Interviewer: The target is the bacterial ribonuclease VapC, with this sequence: MALRLSLDTSFLIDLQRERLKSERDGPAHRFLRRHADAELFLSTVALGEFAEGFADTEDAIVRAVREQHTLVAIDEATALTYAGILRRLRRSGRLIGTNDLWIGVSSLTHGLAVVTANPEHFRRIDGLHVIAHREQGP

The starting design is an 84-residue minibinder: SMEKAVAEVSKLLDEIKALAESEEAKKLAAETKSLVQAGASYNEIGDRFDQLAEALKDVDNPEIKDRMDTVAWALIFNFDRADN

This is the structural model for those sequences.
Amino acid sequence: MALRLSLDTSFLIDLQRERLKSERDGPAHRFLRRHADAELFLSTVALGEFAEGFADTEDAIVRAVREQHTLVAIDEATALTYAGILRRLRRSGRLIGTNDLWIGVSSLTHGLAVVTANPEHFRRIDGLHVIAHREQGP
Amino acid sequence: SMEKAVAEVSKLLDEIKALAESEEAKKLAAETKSLVQAGASYNEIGDRFDQLAEALKDVDNPEIKDRMDTVAWALIFNFDRADN
Repeated sequence: MALRLSLDTSFLIDLQRERLKSERDGPAHRFLRRHADAELFLSTVALGEFAEGFADTEDAIVRAVREQHTLVAIDEATALTYAGILRRLRRSGRLIGTNDLWIGVSSLTHGLAVVTANPEHFRRIDGLHVIAHREQGP
Repeated sequence: SMEKAVAEVSKLLDEIKALAESEEAKKLAAETKSLVQAGASYNEIGDRFDQLAEALKDVDNPEIKDRMDTVAWALIFNFDRADN
């Protein structure tokens, strides 16, 4: 069954690092090959985090990332779900970073699994399918 | 589609060849294009593309850089996922 995957900023950073070092069998590359039939999504929050690392948001790499993914914006359902989850996390003392929460909640409300190098905070979001690409075997 | 990706990458490699000044870079661009059109494995295409990138590493030409970056990411998302 094909997965619908939301790629976190850390995944894209790993992929770029692997490309620059010609490590075409690194964890991010292997993940993409293993899930060749997956539909790829990208939160606009994750896009912004990734693009911030470039001097120009019109850089060819930023354009390529925008073109190779279905972009997921923060819609009303996501915003309202975010508020509820944030309130719950605050009350339980289990706050996570703001951008991670937006990425995670937008993934949850769109039925997407989030793919990340940093799964621990995403796993605080109940019902979210979290995939740690670095923990997948060779 | 793979056919569209092959056409786009091939066009970019032709443009890189035309922009490159060294005979080595021109040859590597043509060889990379030939591998793409032949449906070679991602590792084969990637190895030749990396040689092209090495040959161009000291070239300060934004048009070359833009096209090389575009090809690199197209190879990752369209060719790495192919089972050759």

How does it sit on the target?

Designer: All structures and outcomes here are computed, not measured. The binder's fourth helix lays Trp73, Ile76 and Phe77 against a largely nonpolar surface around target Leu15. Along that helix, Asp66 pairs with target Arg63, and Asp80 with target Arg33. From the binder's third helix, Tyr42, Asp47 and Asp50 gather around target Arg24.

Interviewer: What happens with D50G, given binder Asp50's salt bridge to target Arg24?

Designer: Predicted affinity is lower, so the starting design remains the reference, meaning the best design so far. Gly50 makes no lasting contact with the target. The lost charge pair probably matters, and glycine may also loosen the helix.

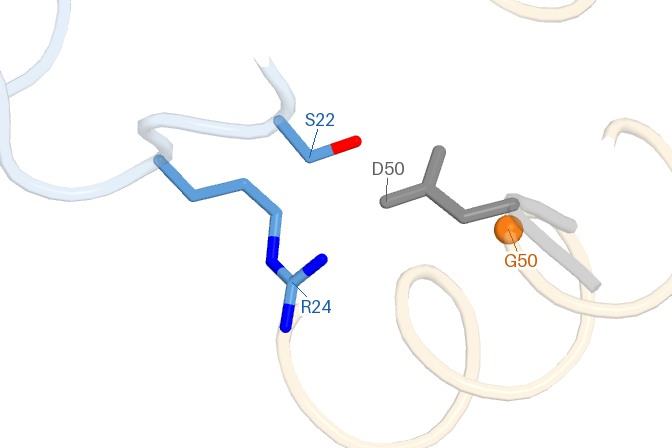
D50G beside target Ser22 and Arg24, with the old side chain in gray, the new in orange and target residues in blue. In every panel, a dashed line is a polar contact in that particular model; the text follows the consensus of the predictions, so the two can differ.

Interviewer: Binder Asp80 lies against target Arg33 in a salt bridge. What about D80N?

Designer: It ranks far better and becomes the reference. Asn80 still rests on target Arg33, hydrogen-bonding to it and to the backbone of target His29. An amide can donate to a backbone carbonyl where a carboxylate cannot, but simply shedding the negative charge may be what counts.

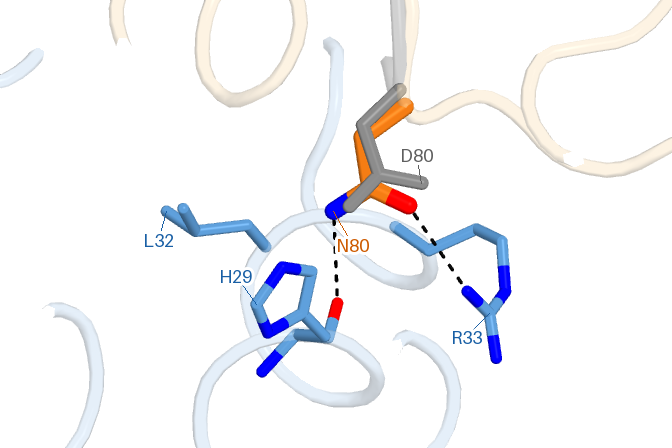
D80N with target His29, Leu32 and Arg33.

Interviewer: And D47S, at the binder's other aspartate paired with target Arg24?

Designer: That is predicted to be neutral and is not kept. Ser47 only grazes the arginine, which suggests this salt bridge is dispensable.

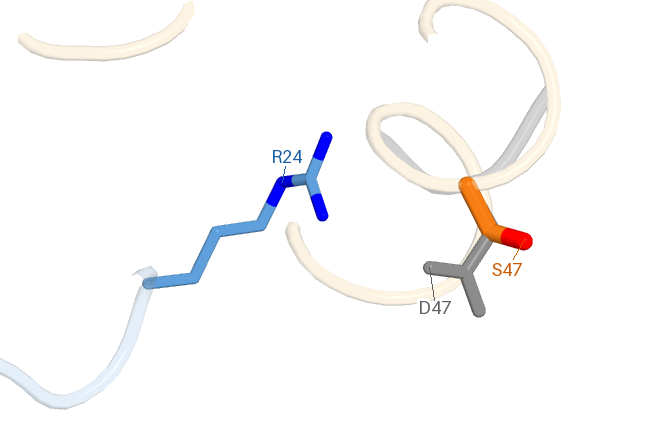
D47S next to target Arg24.

Interviewer: A38G and R67P change binder residues with no persistent target contact. How does the pair fare?

Designer: It ranks worse. Neither new residue engages the target, and binder Asp66 trades its salt bridge with target Arg63 for contact with target Ala60. Glycine and proline can both disturb helices, so either could be responsible.

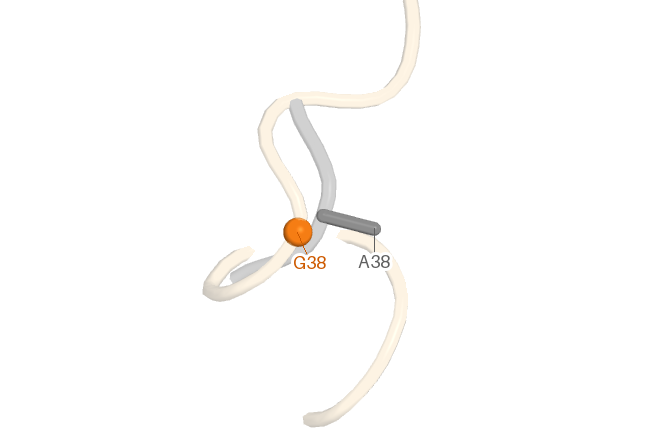
A38G, with no target residue near enough to be drawn.

Interviewer: Binder Ala82 touches target Arg33. What does A82Y do?

Designer: Predicted affinity is about the same, so alanine stays. Tyr82 meets target Ala36 instead, and contacts gained and lost elsewhere may cancel out.

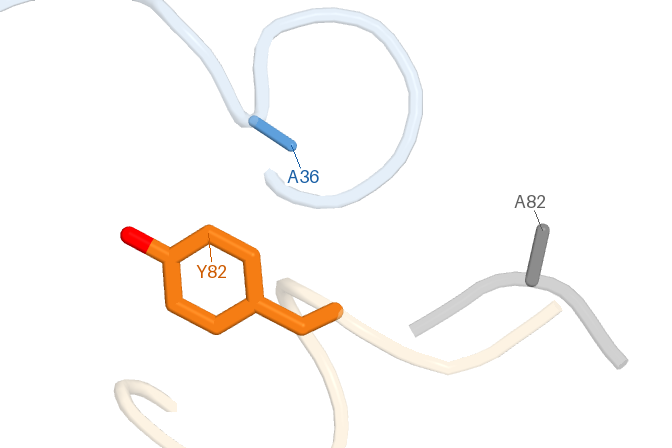
A82Y near target Ala36, with the old binder laid onto the new pose.

Interviewer: What about K65G, where the binder's lysine just brushes target Asp59?

Designer: It is predicted to diminish binding. Gly65 has no stable partner, and binder Asp66 again loses its salt bridge to target Arg63. A more flexible helix is a plausible cause.

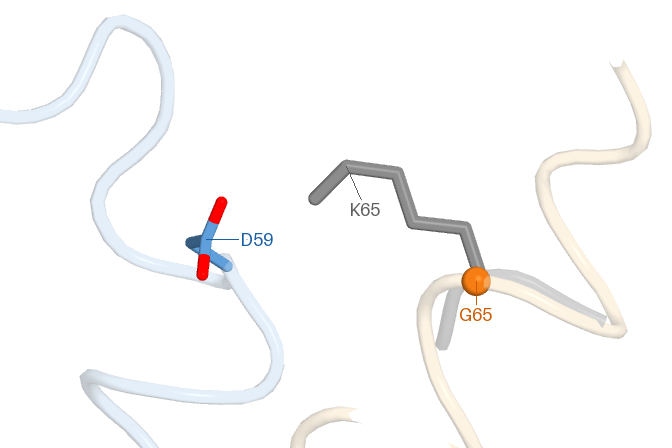
K65G near target Asp59.

Interviewer: Binder Tyr42 lies against target Arg24 and His29, hydrogen-bonding to the histidine. How does Y42N rank?

Designer: Far worse. Asn42 retains only a glancing contact with target Arg24. It is probably too short to replace the ring's broad surface or the reach of its hydroxyl.

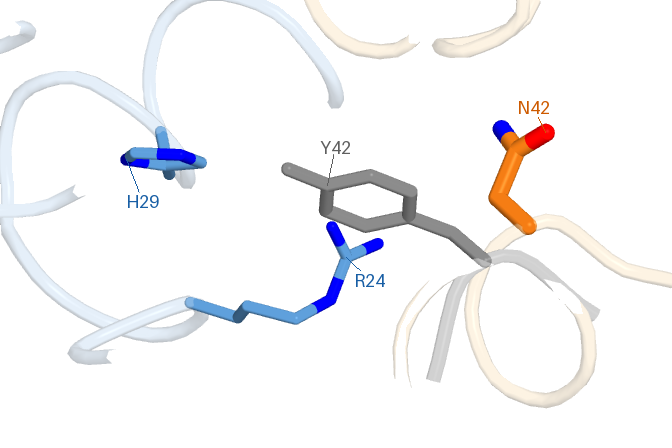
Y42N with target Arg24 and His29.

Interviewer: N43S comes with K65H. Binder Asn43 skims target Arg24, as Lys65 does target Asp59. What is the result?

Designer: The variant is inferior by the score. Ser43 keeps its faint contact and His65 has none, while binder Arg81 gains hydrogen bonds to the target backbone. These contacts don't clearly explain the decline.

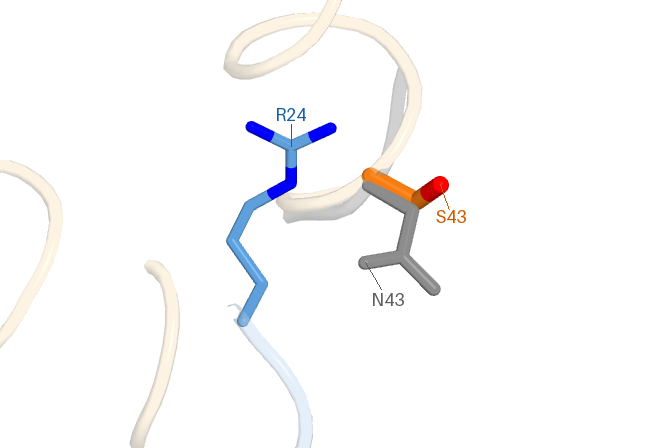
N43S beside target Arg24.

Interviewer: Binder Phe77 nestles among target Leu15, Leu32, Leu40, Gln68 and His69. What follows from F77S?

Designer: It is predicted to be deleterious. Ser77 hydrogen-bonds to target Gln68 but leaves the leucines. A small polar group apparently cannot make up for burying a ring against that nonpolar patch.

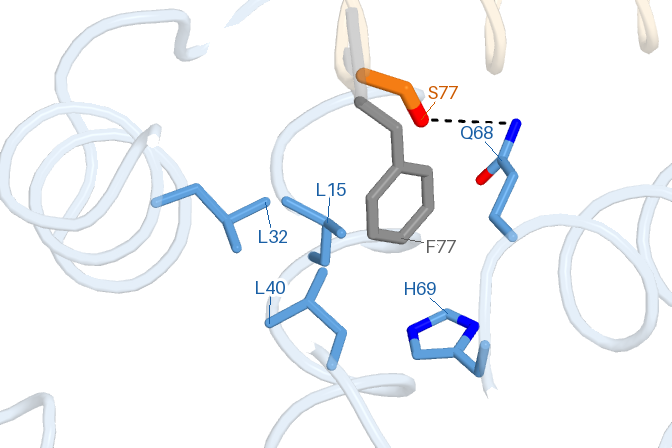
F77S among target Leu15, Leu32, Leu40, Gln68 and His69.

Interviewer: What about D47P with D69N? Binder Asp47 pairs with target Arg24. In the reference, binder Asp69 pairs with target Arg19, touches target Ile61 and sits near the like-charged target Asp59.

Designer: Together they rank worse. Pro47 rests on target Arg24 and Asn69 on target Ile61, but the salt bridges are gone, as is binder Tyr42's hydrogen bond to target His29. Since serine is tolerated at 47, proline strain or the lost charge at 69 seems the likelier cause.

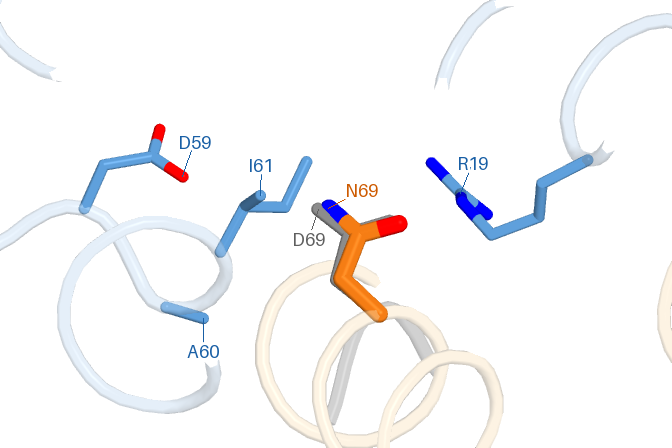
D69N with target Arg19, Asp59, Ala60 and Ile61.

Interviewer: Binder Ile76 contacts target Leu15, Arg19 and His29. How does I76K do?

Designer: Predicted affinity is far lower, and the binder can no longer be placed reliably on the target. New contacts are therefore unknown, but burying a positive charge beside a leucine and an arginine is probably costly.

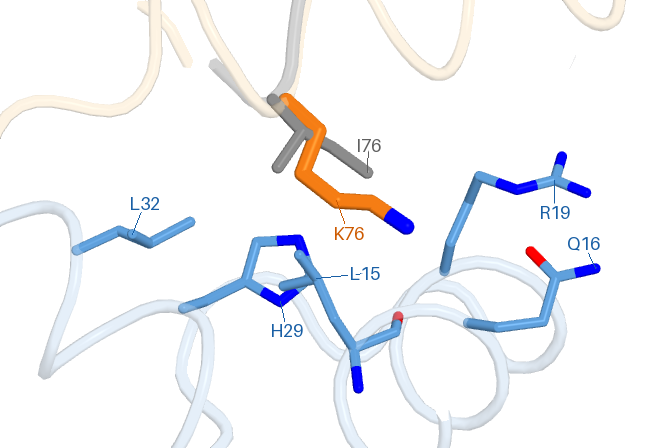
I76K laid onto the earlier design's pose, with target Leu15, Gln16, Arg19, His29 and Leu32.

Interviewer: In the reference, binder Asp50 hydrogen-bonds to target Ser22 besides pairing with target Arg24. What does D50Y give?

Designer: A worse ranking. Tyr50 leans on target Ser22 without either polar interaction. With glycine also inferior, the carboxylate seems to be what suits this position.

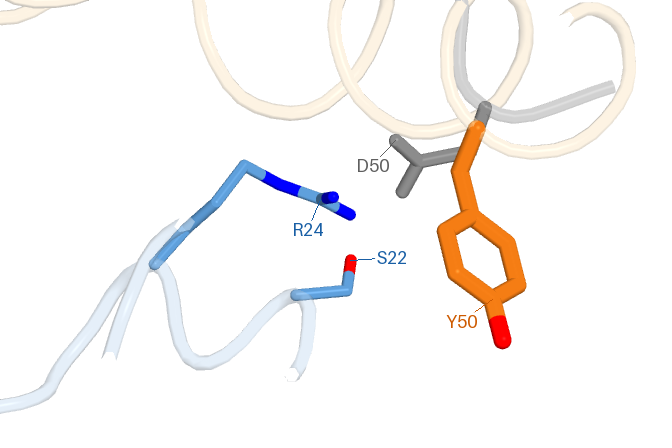
D50Y with target Ser22 and Arg24.

Interviewer: And R81M? Binder Arg81 has only light contact with target Arg33, Ala36 and Asp37 in the reference.

Designer: Binding is predicted to weaken. Met81 settles against target Leu32 and Ala36, while binder Gly46 loses its backbone hydrogen bond to target Arg24. Arginine hydrogen-bonds to the target backbone in several other variants, an option methionine's side chain lacks, which may explain the result.

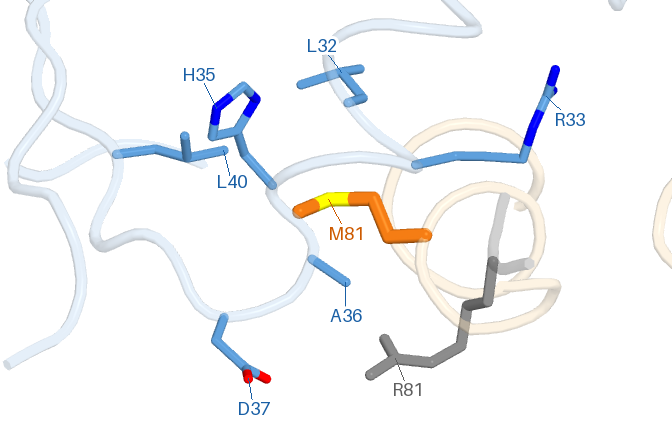
R81M with target Leu32, Arg33, His35, Ala36, Asp37 and Leu40.

Interviewer: Neither binder Arg48 nor Ala74 consistently touches the target. What do R48K and A74K do together?

Designer: The ranking hardly moves, and neither is kept. Lys48 stays out of contact, while Lys74 forms a salt bridge with target Glu67. Binder Trp73 loses touch with target Ala64, perhaps offsetting any gain.

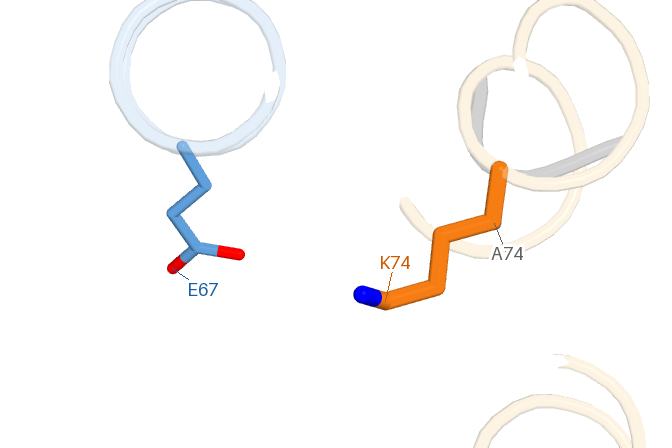
A74K beside target Glu67.

Interviewer: Binder Asn80 hydrogen-bonds to target Arg33 and the backbone of target His29. What happens with N80Y?

Designer: It is about level by the score, so asparagine stays. Tyr80 gives up those bonds and lies against target Arg24, while binder Tyr42 shifts from target His29 to target Asp25 and Arg33. Such different neutral residues faring alike suggests that removing aspartate's charge matters more than the particular bonds.

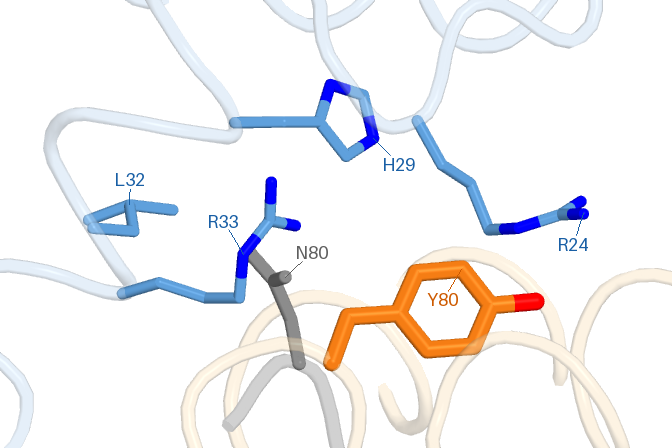
N80Y with target Arg24, His29, Leu32 and Arg33.

Interviewer: What about N78D, where the binder's asparagine only just reaches target Gln68?

Designer: It is predicted to be neutral, and the reference stands. Asp78 makes no sustained contact, so the original light touch probably contributes little.

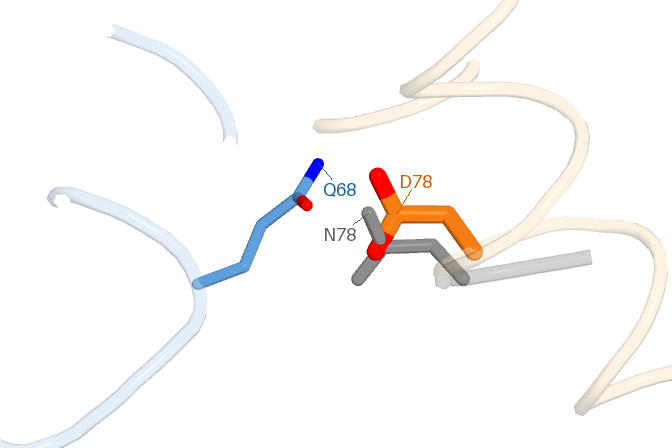
N78D near target Gln68.

Interviewer: D69E lengthens the binder acid that pairs with target Arg19, touches target Ile61 and lies near target Asp59. How does it compare?

Designer: Predicted affinity is lower. Glu69 keeps the salt bridge and touches target Ala60 as well as Ile61, but binder Trp73 loses its hydrogen bond to target Gln16. The extra length may disturb how the tryptophan sits.

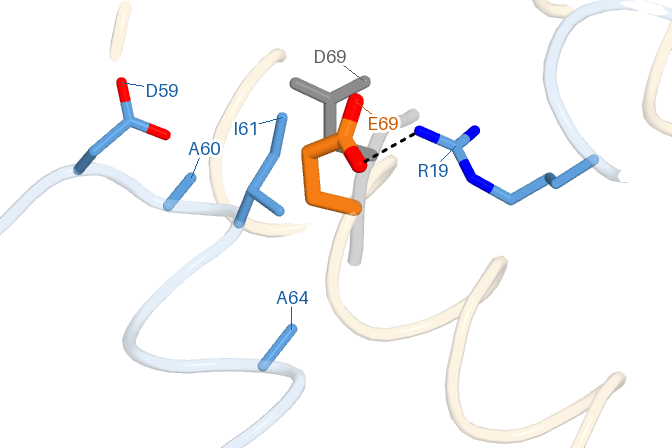
D69E with target Arg19, Asp59, Ala60, Ile61 and Ala64.

Interviewer: And F49Y with N78H? Binder Phe49 has no regular target contact, and Asn78 grazes target Gln68.

Designer: The pair is predicted to boost binding and becomes the reference. His78 hydrogen-bonds to target Gln68, and Tyr49 brushes target Arg19. Binder Arg81 also gains contact with target Leu32 and bonds to the backbone of target His35 and Ala36, though that happens in inferior variants too. The histidine's bond may help, but neither substitution is tested alone.

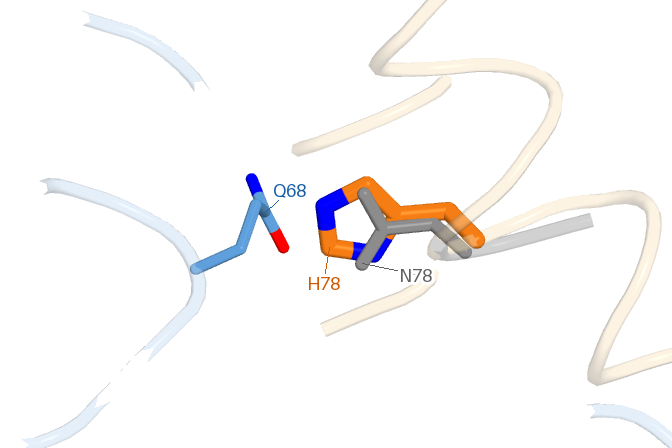
N78H beside target Gln68.

Interviewer: Which design is best overall?

Designer: The one carrying F49Y, N78H and D80N, which ranks far better than the start and has a confidently predicted interface: SMEKAVAEVSKLLDEIKALAESEEAKKLAAETKSLVQAGASYNEIGDRYDQLAEALKDVDNPEIKDRMDTVAWALIFHFNRADN

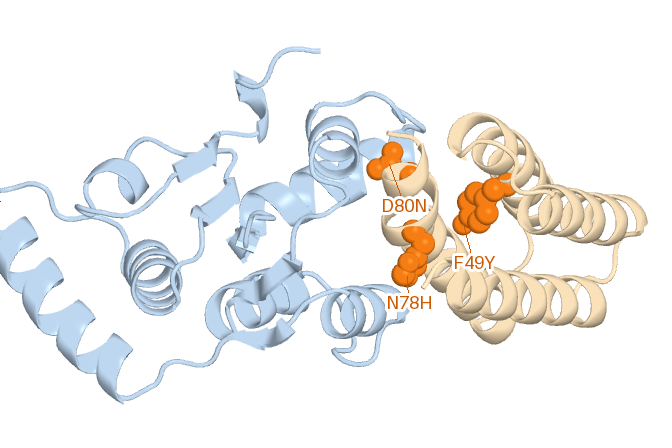
The whole final complex, with the target in pale blue, the binder in pale orange and side chains that differ from the start as orange spheres.

Interviewer: What does this target want from a binder?

Designer: The predictions favor a nonpolar center, with binder Ile76 and Phe77 covering the patch around target Leu15, and a large aromatic like binder Tyr42 against target Arg24 and His29. Binder Trp73 looks central too, though no variant tests it.

Around that center, they favor aspartate at binder positions 50 and 69, facing target Arg24 and Arg19, and a neutral residue at binder position 80. They also favor keeping the binder's Lys65 and Arg81, and adding Tyr49 and His78 together. Salt bridges are unequal in value: losing one at binder position 47 changes little, as does the variant that gains one at 74.

The things to avoid on the binder are a positive charge at 76, a negative one at 80, small polar residues at 42 or 77, a longer acid at 69, and probably glycine or proline within the helices.